# Reading an antibody interface on an AsnC family protein, one mutation at a time

The target is an AsnC family protein from Tropicibacter, and the stretch used here may be just one domain of it. Proteins of this family are best known as bacterial transcription regulators. The binder is an antibody Fv, a heavy-chain and a light-chain variable domain. All structures and all binding changes below come from a structure prediction model, not from the lab.

Target sequence: MTCVFIQIRCKPGTAYRVAGDIALREIHSELYSTSGEYDLLVKLYIPEGEDVGKYINDQLLDIEGIERTLTTLTFRAF

Starting design, heavy-chain then light-chain: VH: QVKLVESGGGVVQPGRSLRLSCEASGFTSSYHFMHWVRQAPGKGLEWVAVIDEDADYIYYADSVKGRFTISRDNSKNTVFMQMDSLRAEDTAVYYCHRKDIGERGEFEYWGQGTLVTVSS VL: DIQMTQSPSTLSASVGDRVTITCRASQSVSNFLAWYQQKAGKAPKLLIYKGSYLKSGVPSRFSGSGSETDFTLTISSLQPDDVATYYCQQDKYKARTFGQGTKVEIK

The two are predicted to dock like this:
């Protein structure tokens, strides 16, 4: 499994509902609300050999209220 | 070493109440959902309810909504289901079920089940 | 609620046969589809998650395919240990609906 982090910016007033919709899918290992330009931080594990962009799109991006995402790939845990 | 144990089942008359418990042990602290799933004798699986670790996200199957209440006490590592206005169709084995996702994939855990019988 | 319809309800096959079970959702569930095995008197056991991913420790003769509304569980060569009831479940939406089950027997 490959670990990725996704920062999510939500439409104003929707962050907690979007967080609930993500959480209900039980796709994340961790999910946080955050300060700054983004509202949520999601940690995912993606199966080896998957197209990361397509996987995230299929699992996450049809949730109403998501405006923008920033995905950070990881290479190694210490 | 991880374990889920249901309790609180029994025989009751229609219209009465029962409270089920699901005690978790051996789990590392992580954000999770706990589910109740039931199975009537000789029948298929039916999802019943879910609660997240913080009790912020709680959902019910239509068949139990308004009659069952899921809750939790994290100091006891226990999830509860208060079942009010019980009907004959609520007769089932009740399981608690948890999924975790991590680096090595998806893991899942079931309790042994507790039998609820609603009969005159 | 999303309805999940399995076919067939009962299936009888010989050891070594290829067995196919289908599951149809009343609306798209993307790939949020799990397959469970349940042996008599025991709790269910996850076989396949996200439509096609084999859970660790499950024999490689099990496979899952499909997306959106139409899903298939395949056992490439039926073994005596595979006698069980199989359930699909969607886990995209709040009501985590199960199919009605498929009982697999050996002739």

Numbering simply runs along each chain, so it won't match the usual antibody schemes. The site centers on a target helix running from Tyr16 to Arg25, plus the loop after it with Glu26 and His28. Around it lie Met1, Tyr45, Pro47, Glu50 and a second helix carrying Asp58 and Gln59. It is a mixed surface: small and greasy at Ala19, Gly20, Ala23 and Leu24, acidic at Asp21, Glu26 and Asp58, basic at Arg25.

Each candidate is compared with the incumbent, meaning the best design so far.

## CDR-H3 and CDR-H1, with their light-chain neighbors

With heavy-chain p.Glu103Ile/light-chain p.Phe32Ser, the association of this binder with the target is predicted to deteriorate badly, so the starting design stays the incumbent. In CDR-H3, Glu103 rests on target Tyr45, and Ile103 touches both Tyr45 and Met1. In CDR-L1, Phe32 covers target Arg25, Ile27 and Gln59, whereas Ser32 only grazes Gln59. Serine is probably too small to replace that aromatic surface, though the pair can't be separated.

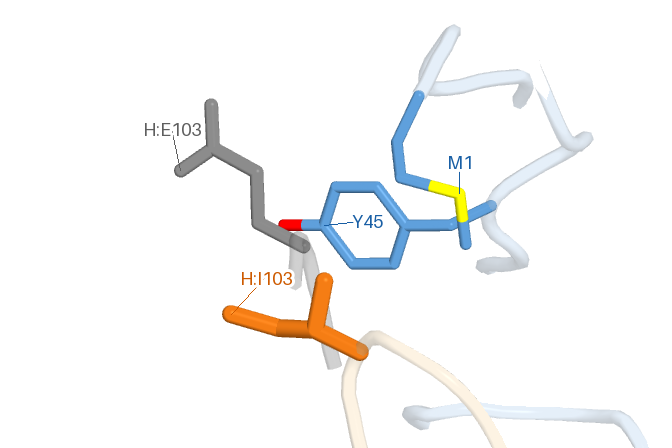
Heavy-chain p.Glu103Ile near target Met1 and Tyr45, with the old side chain in gray, the new one in orange and the target's residues in blue. The close-ups each come from a single predicted structure, whose polar contacts are dashed; the description keeps to bonds found in a majority of the models.

Bearing the heavy-chain p.Phe33Val/p.Gly102Ser substitutions, the binder is predicted to bind the target more strongly, and it becomes the incumbent. Phe33, in CDR-H1, lies against target Ala23, Leu24 and Glu26; Val33 keeps only Glu26. Residue 102, in CDR-H3, makes only fleeting contact with Met1 and Tyr45 either way. Nearby, heavy-chain His35 gains contact with Glu26, Val50 with Leu24 and Tyr57 with Ala19, while Tyr57 loses a hydrogen bond to the backbone of Gly20. Perhaps the smaller valine lets its neighbors settle closer.

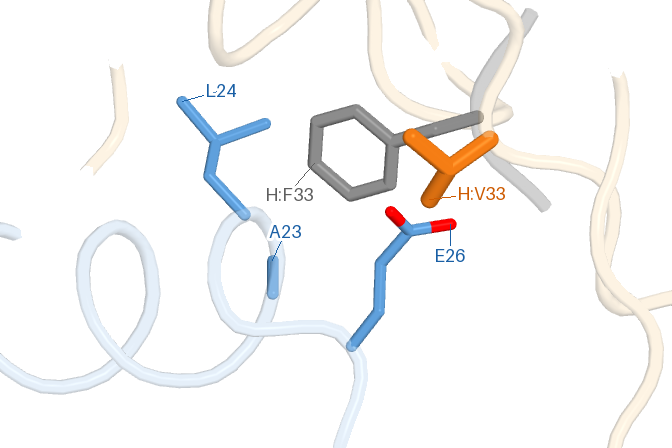
Heavy-chain p.Phe33Val near target Ala23, Leu24 and Glu26.

Calculations indicate that heavy-chain p.Glu103Lys/light-chain p.Arg96Asn disfavors complex formation with the target, and the incumbent stays. Lys103 moves to target Ser29, giving up Tyr45 and a backbone-to-backbone hydrogen bond with Met1. In CDR-L3, Arg96 bonds to the backbone of Leu24 and forms a salt bridge with Glu26; Asn96 holds nothing steadily. Light-chain Lys94 also loses its salt bridge with Asp21. Asparagine is likely too short to do arginine's job, but the lysine may share the blame.

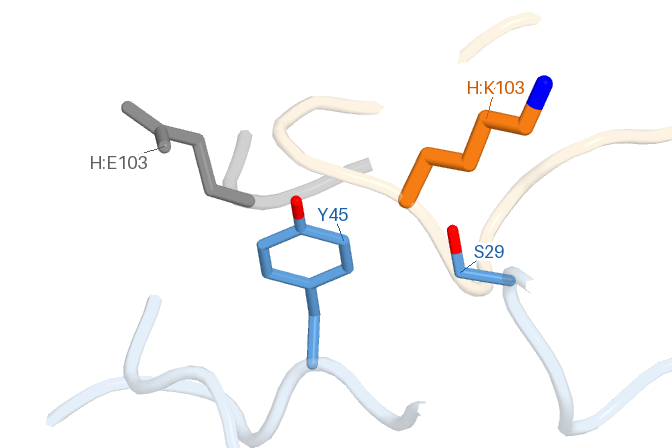
Heavy-chain p.Glu103Lys near target Ser29 and Tyr45, with the old binder laid onto the new pose.

Seemingly, the heavy-chain p.Gly105Arg variant's predicted affinity for the target, compared with that of the incumbent, is lower, so it is dropped. Gly105 sits in CDR-H3 and brushes Met1 at most; Arg105 has no lasting contact. The losses are elsewhere in the loop: Ile101 leaves target Ile27 and Tyr45, and Glu103 loses its backbone bond with Met1. A large, charged side chain in place of glycine plausibly disturbs the loop.

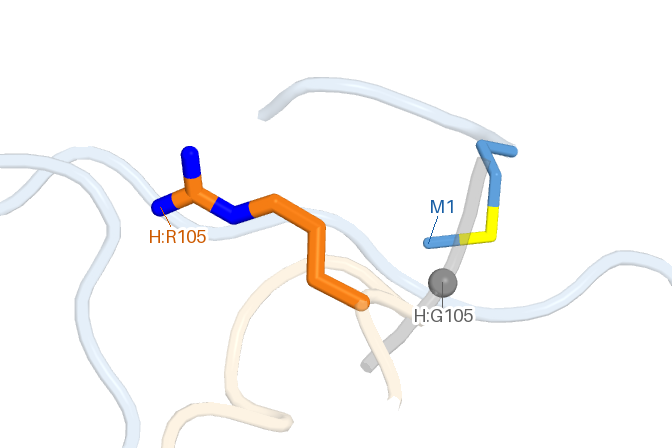
Heavy-chain p.Gly105Arg near target Met1.

The heavy-chain p.Tyr31Asn variant — no predicted gain, no predicted loss, and the incumbent stays. Tyr31, in CDR-H1, touches His28 in the starting design but nothing steadily in the incumbent, and Asn31 touches nothing either. With no contact at stake, a flat result is unsurprising.

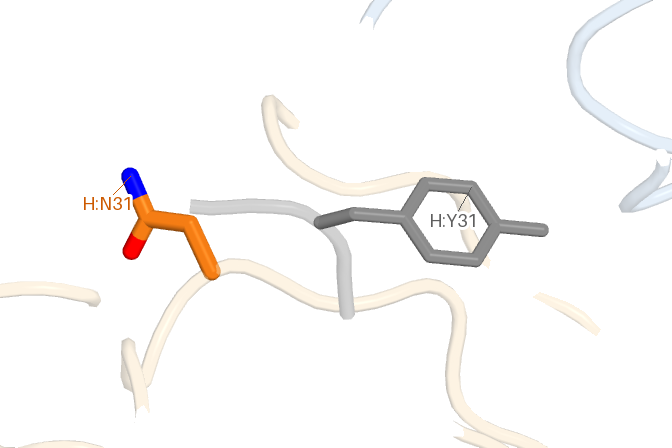
Heavy-chain p.Tyr31Asn, with the old binder laid onto the new pose and no target residue close enough to be drawn.

## CDR-L1 and CDR-H2

With light-chain p.Phe32Tyr, the association of this binder with the target is predicted to deteriorate, and the candidate isn't carried forward. Tyr32 keeps Phe32's contacts with target Arg25, Ile27 and Gln59, and adds hydrogen bonds to Gln59 and to the backbone of Asp58 and Gln59. The one listed loss is a hydrogen bond between light-chain Lys50 and Gln59. On paper that looks like a gain, so the contacts don't explain the drop.

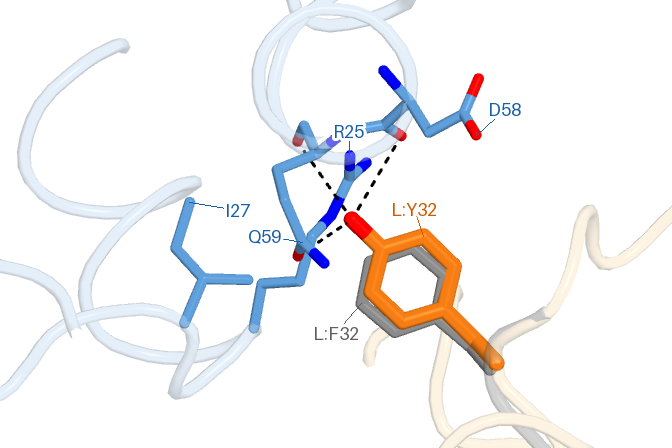
Light-chain p.Phe32Tyr near target Arg25, Ile27, Asp58 and Gln59.

Bearing the heavy-chain p.Asp52Phe/light-chain p.Phe32Asn substitutions, the binder is predicted to bind the target less strongly, and the incumbent stays. Asp52, in CDR-H2, barely reaches Leu24, while Phe52 spreads over Gly20, Ala23 and Leu24. Asn32 swaps aromatic contacts for a hydrogen bond to Gln59. Meanwhile heavy-chain Tyr57 loses Ala19 and Leu24, and Glu103 loses its backbone bond with Met1. The bulky Phe52 may be crowding Tyr57, but this pair doesn't show what Asn32 does by itself.

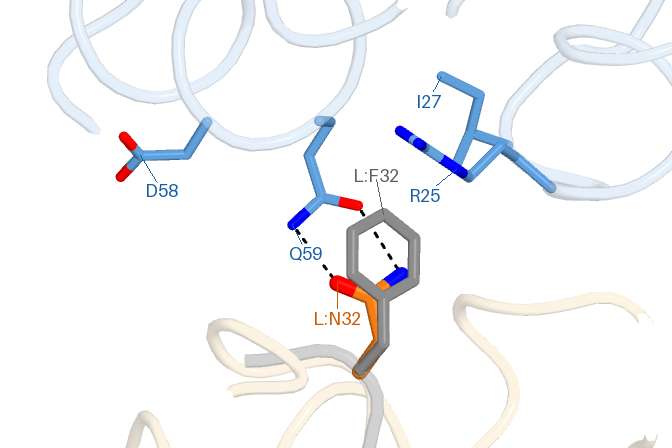
Light-chain p.Phe32Asn near target Arg25, Ile27, Asp58 and Gln59.

Calculations indicate that heavy-chain p.Ala55Gly favors complex formation with the target, and this candidate becomes the incumbent. Residue 55 lies in CDR-H2 and has no steady target contact as alanine or as glycine. No other contact changes, so the interface offers no explanation. Glycine is the more flexible residue, which could matter in a loop, but that is only a guess.

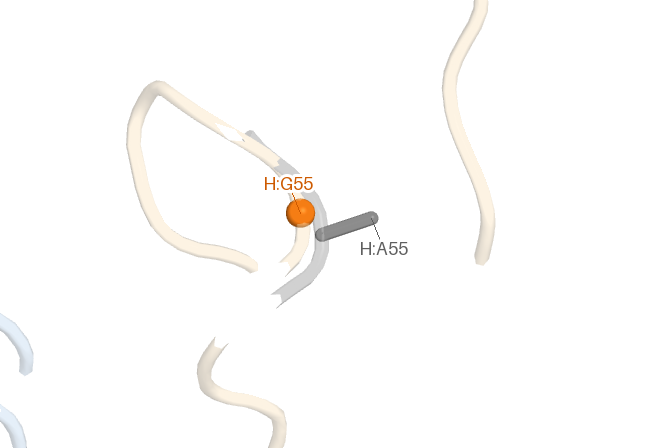
Heavy-chain p.Ala55Gly, with no target residue close enough to be drawn.

Seemingly, the heavy-chain p.Tyr57Phe/light-chain p.Phe32Asn variant's predicted affinity for the target, compared with that of the incumbent, is higher, and both mutations are carried forward. Phe57, in CDR-H2, keeps Tyr57's contacts with target Tyr16, Ala19, Gly20 and Leu24 but gives up a hydrogen bond to the backbone of Tyr16. Asn32 again trades its aromatic contacts for a hydrogen bond to Gln59. Light-chain Lys92 gains a hydrogen bond to the backbone of Asp58, though it now sits near the like-charged Arg25. Phenylalanine may simply suit this greasy patch better, but the two mutations share the credit.

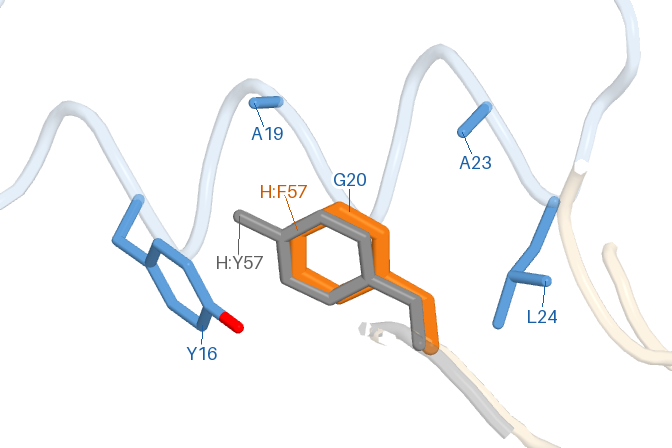
Heavy-chain p.Tyr57Phe near target Tyr16, Ala19, Gly20, Ala23 and Leu24.

## CDR-L3 and the tip of CDR-H3

The heavy-chain p.Ser102Asp/light-chain p.Arg96Tyr variant — drop; it is predicted to bind the target worse. Asp102 grazes Met1 and Tyr45 just as Ser102 does. Arg96 now also contacts Arg25, bonding to its backbone; Tyr96 keeps only the hydrogen bond to the backbone of Leu24, losing Arg25 and the salt bridge with Glu26. Light-chain Tyr93 and Lys94 lose contacts with Arg25 and Leu24 too. Tyrosine lacks arginine's positive charge, a likely handicap beside Glu26, though Asp102 isn't cleared.

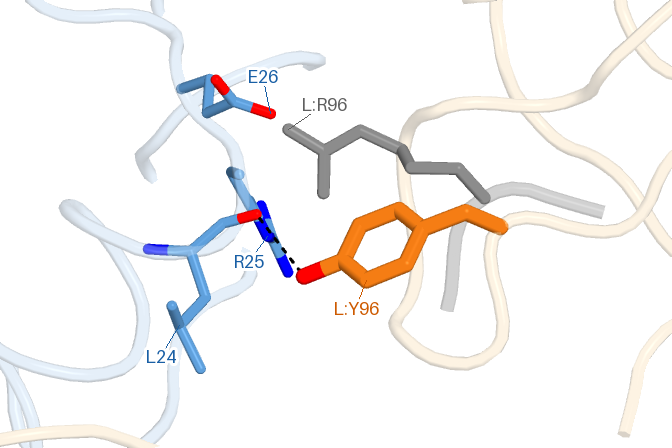
Light-chain p.Arg96Tyr near target Leu24, Arg25 and Glu26.

With light-chain p.Tyr49Leu/p.Arg96Ser, the association of this binder with the target is predicted to deteriorate badly, and the incumbent stays. Tyr49 is a framework residue resting on Met1, and Leu49 loses that contact. Ser96 loses everything Arg96 held at Leu24, Arg25 and Glu26. New contacts from light-chain Lys92 to Arg25 and heavy-chain His35 to Glu26 don't make up for it. Serine is short and uncharged, so it probably can't stand in for arginine; Leu49's share is unknown.

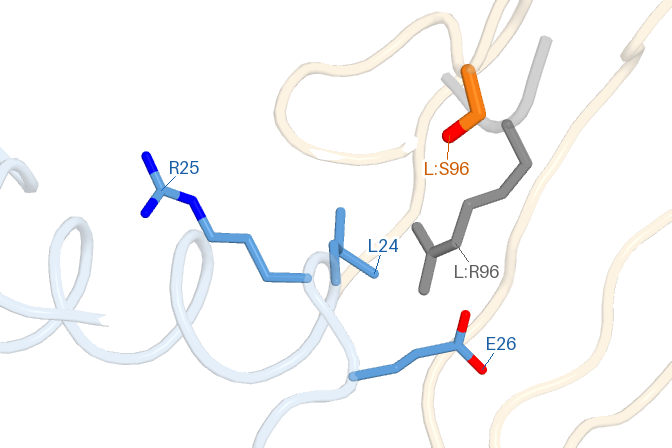
Light-chain p.Arg96Ser near target Leu24, Arg25 and Glu26.

Bearing the heavy-chain p.Ser102Glu substitution, the binder is predicted to bind the target with unchanged strength, and the incumbent stays. Glu102, like Ser102, only skims Met1 and Tyr45. A side chain with so little contact probably has little to lose, and here a negative charge does no visible harm.

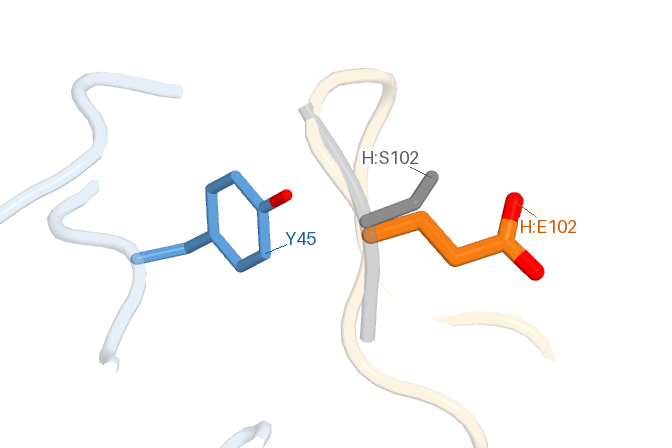
Heavy-chain p.Ser102Glu near target Tyr45.

Calculations indicate that heavy-chain p.Asp52Asn/p.Lys99Ala disfavors complex formation with the target, so the incumbent stays. Residue 52, in CDR-H2, grazes Ala23 and Leu24 before and after; residue 99, in CDR-H3, does the same with Glu26. The visible losses are indirect: heavy-chain Ile101 leaves Tyr45, and Glu103 loses its backbone bond with Met1. Alanine also removes a positive charge near Glu26, which may contribute.

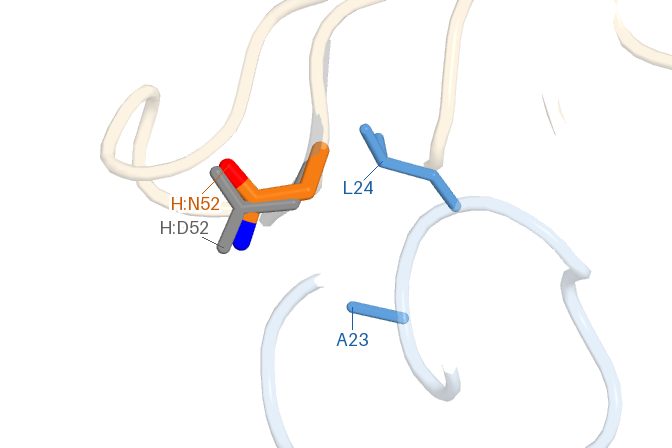
Heavy-chain p.Asp52Asn near target Ala23 and Leu24.

## The helix face and the light-chain flank

Seemingly, the heavy-chain p.Phe57Pro/light-chain p.Asn31Ser variant's predicted affinity for the target, compared with that of the incumbent, is far lower, and it is dropped. Phe57 covers Tyr16, Ala19, Gly20 and Leu24; Pro57 covers none of them. In CDR-L1, Asn31 has light contact with Glu50, Tyr55 and Gln59, and Ser31 has none. Light-chain Tyr93 and Arg96 also come off Arg25. Losing the aromatic ring is the likeliest cause, though Ser31 may add to it.

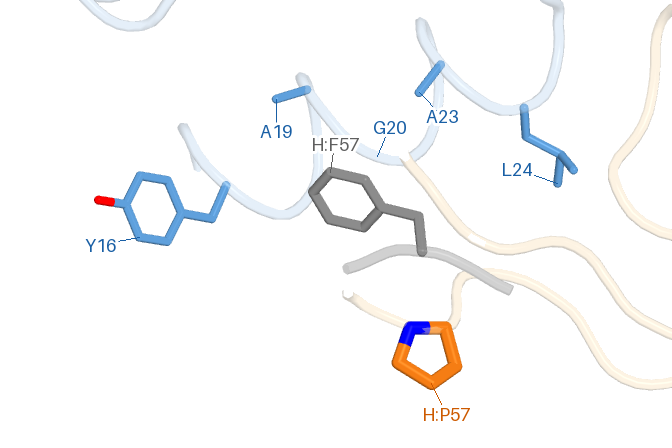
Heavy-chain p.Phe57Pro near target Tyr16, Ala19, Gly20, Ala23 and Leu24.

The light-chain p.Ser30Ala/p.Tyr49Phe variant — no predicted gain, no predicted loss, and the incumbent stays. Ala30, in CDR-L1, settles against Asp58, where Ser30 only grazes Asp58 and Gln59. Phe49 loses Tyr49's contact with Met1. Either the two changes offset each other or neither matters much.

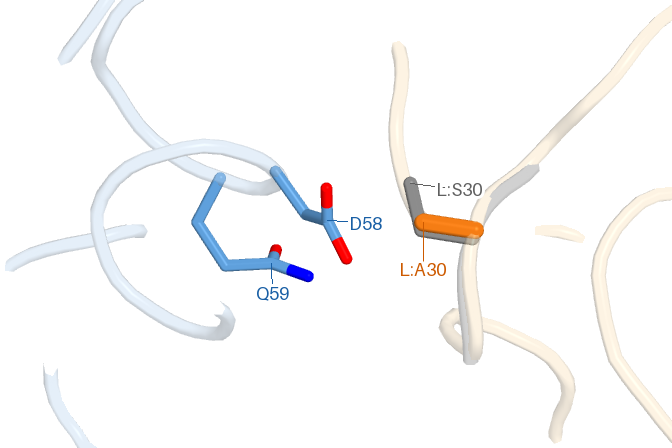
Light-chain p.Ser30Ala near target Asp58 and Gln59.

With heavy-chain p.Val33Phe/light-chain p.Tyr93Lys, the association of this binder with the target is predicted to deteriorate badly, and the incumbent stays. Phe33 touches Ala23, Glu26 and His28, more than Val33 does, yet heavy-chain Val50 loses Leu24 and Glu53 loses its hydrogen bond to His28. In CDR-L3, Tyr93 rests on Arg25, and Lys93 doesn't. Putting a positive lysine near a positive arginine is a plausible problem, but the return of Phe33 could be another.

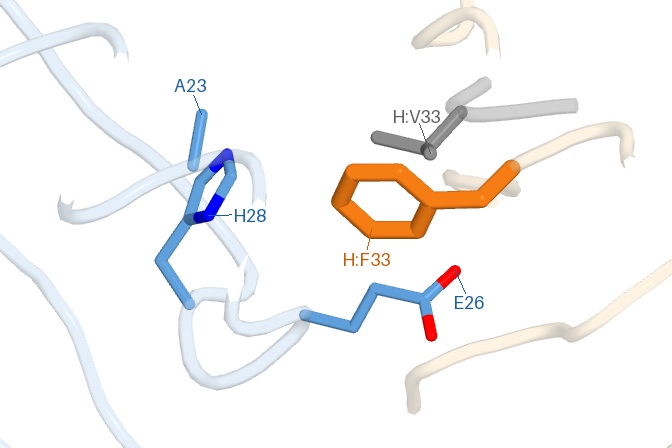
Heavy-chain p.Val33Phe near target Ala23, Glu26 and His28.

## Around Glu26

Bearing the light-chain p.Arg96Lys substitution, the binder is predicted to bind the target with unchanged strength, and the incumbent stays. Lys96 keeps the hydrogen bonds to the backbone of Leu24 and Arg25 but loses the packing on Arg25 and the salt bridge with Glu26. Keeping the positive charge and the backbone bonds may be enough.

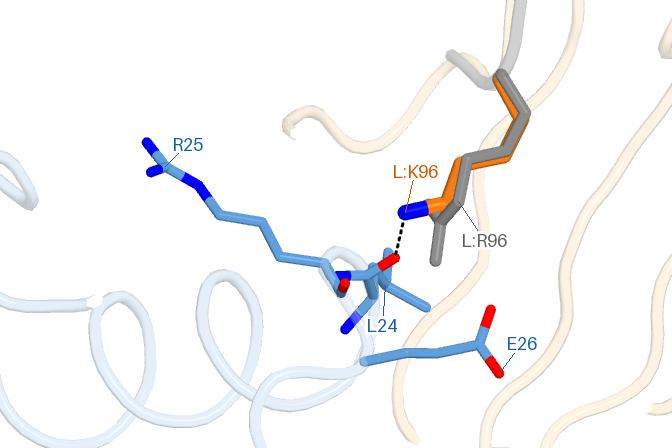
Light-chain p.Arg96Lys near target Leu24, Arg25 and Glu26.

Calculations indicate that heavy-chain p.His35Lys is neutral toward complex formation with the target, and the incumbent stays. His35, in CDR-H1, hydrogen-bonds to Glu26, and Lys35 makes a salt bridge there instead. At the same time, light-chain Arg96 loses its packing on Arg25 and its hydrogen bond to that residue's backbone, which may cancel the benefit.

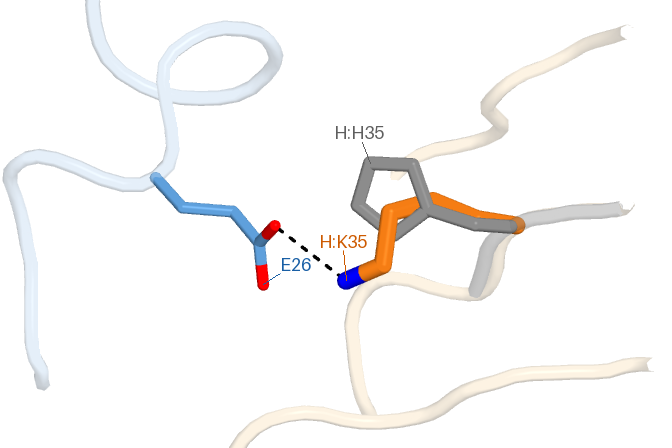
Heavy-chain p.His35Lys near target Glu26.

## The finished design

The overall best is therefore the incumbent carrying heavy-chain p.Phe33Val/p.Ala55Gly/p.Tyr57Phe/p.Gly102Ser and light-chain p.Phe32Asn. It is predicted to bind far better than the starting design.

Final design, heavy-chain then light-chain: VH: QVKLVESGGGVVQPGRSLRLSCEASGFTSSYHVMHWVRQAPGKGLEWVAVIDEDGDFIYYADSVKGRFTISRDNSKNTVFMQMDSLRAEDTAVYYCHRKDISERGEFEYWGQGTLVTVSS VL: DIQMTQSPSTLSASVGDRVTITCRASQSVSNNLAWYQQKAGKAPKLLIYKGSYLKSGVPSRFSGSGSETDFTLTISSLQPDDVATYYCQQDKYKARTFGQGTKVEIK

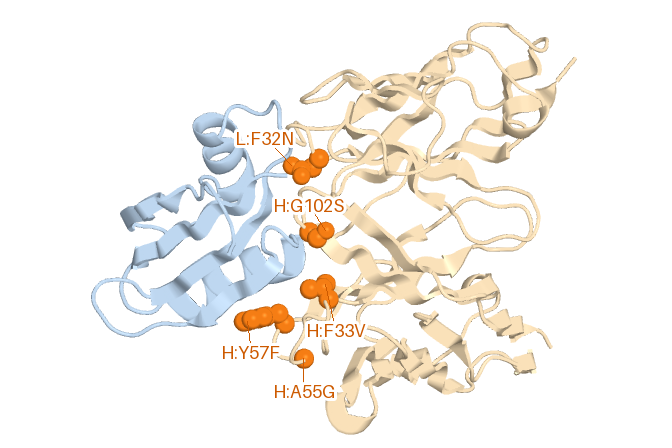
The whole final complex, with the target in pale blue, the binder in pale orange and the side chains that differ from the start as orange spheres.

## What this site asks of a binder

The predictions favor a flat aromatic at heavy-chain 57, against the greasy helix face of Tyr16, Ala19, Gly20 and Leu24. Phenylalanine and tyrosine both cover it; proline doesn't. At heavy-chain 33 they favor a modest valine over phenylalanine, although both comparisons came with a second mutation.

Near Glu26, light-chain 96 wants a long, positive side chain. Arginine and lysine score alike, while asparagine, tyrosine and serine all appear in weaker candidates, each with a partner mutation. Heavy-chain 35 accepts histidine or lysine. Light-chain 93 is best left as tyrosine, since a positive charge beside Arg25 looks risky.

Light-chain 32 is subtler. Asparagine, bonded to Gln59, is part of the best design but also of a weaker candidate; tyrosine alone does worse, and serine appears in a much weaker pair.

In CDR-H3, keep Glu103 and Gly105: arginine at 105 hurts by itself, while the evidence at 103 comes from pairs. In CDR-H2, glycine at 55 helps for reasons the contacts don't show, and both replacements of Asp52 sit in weaker pairs. Heavy-chain 31 and 102 are more forgiving, with little contact to lose. Above all, avoid judging a mutation by its contact list alone: here, more contacts don't reliably mean stronger predicted binding.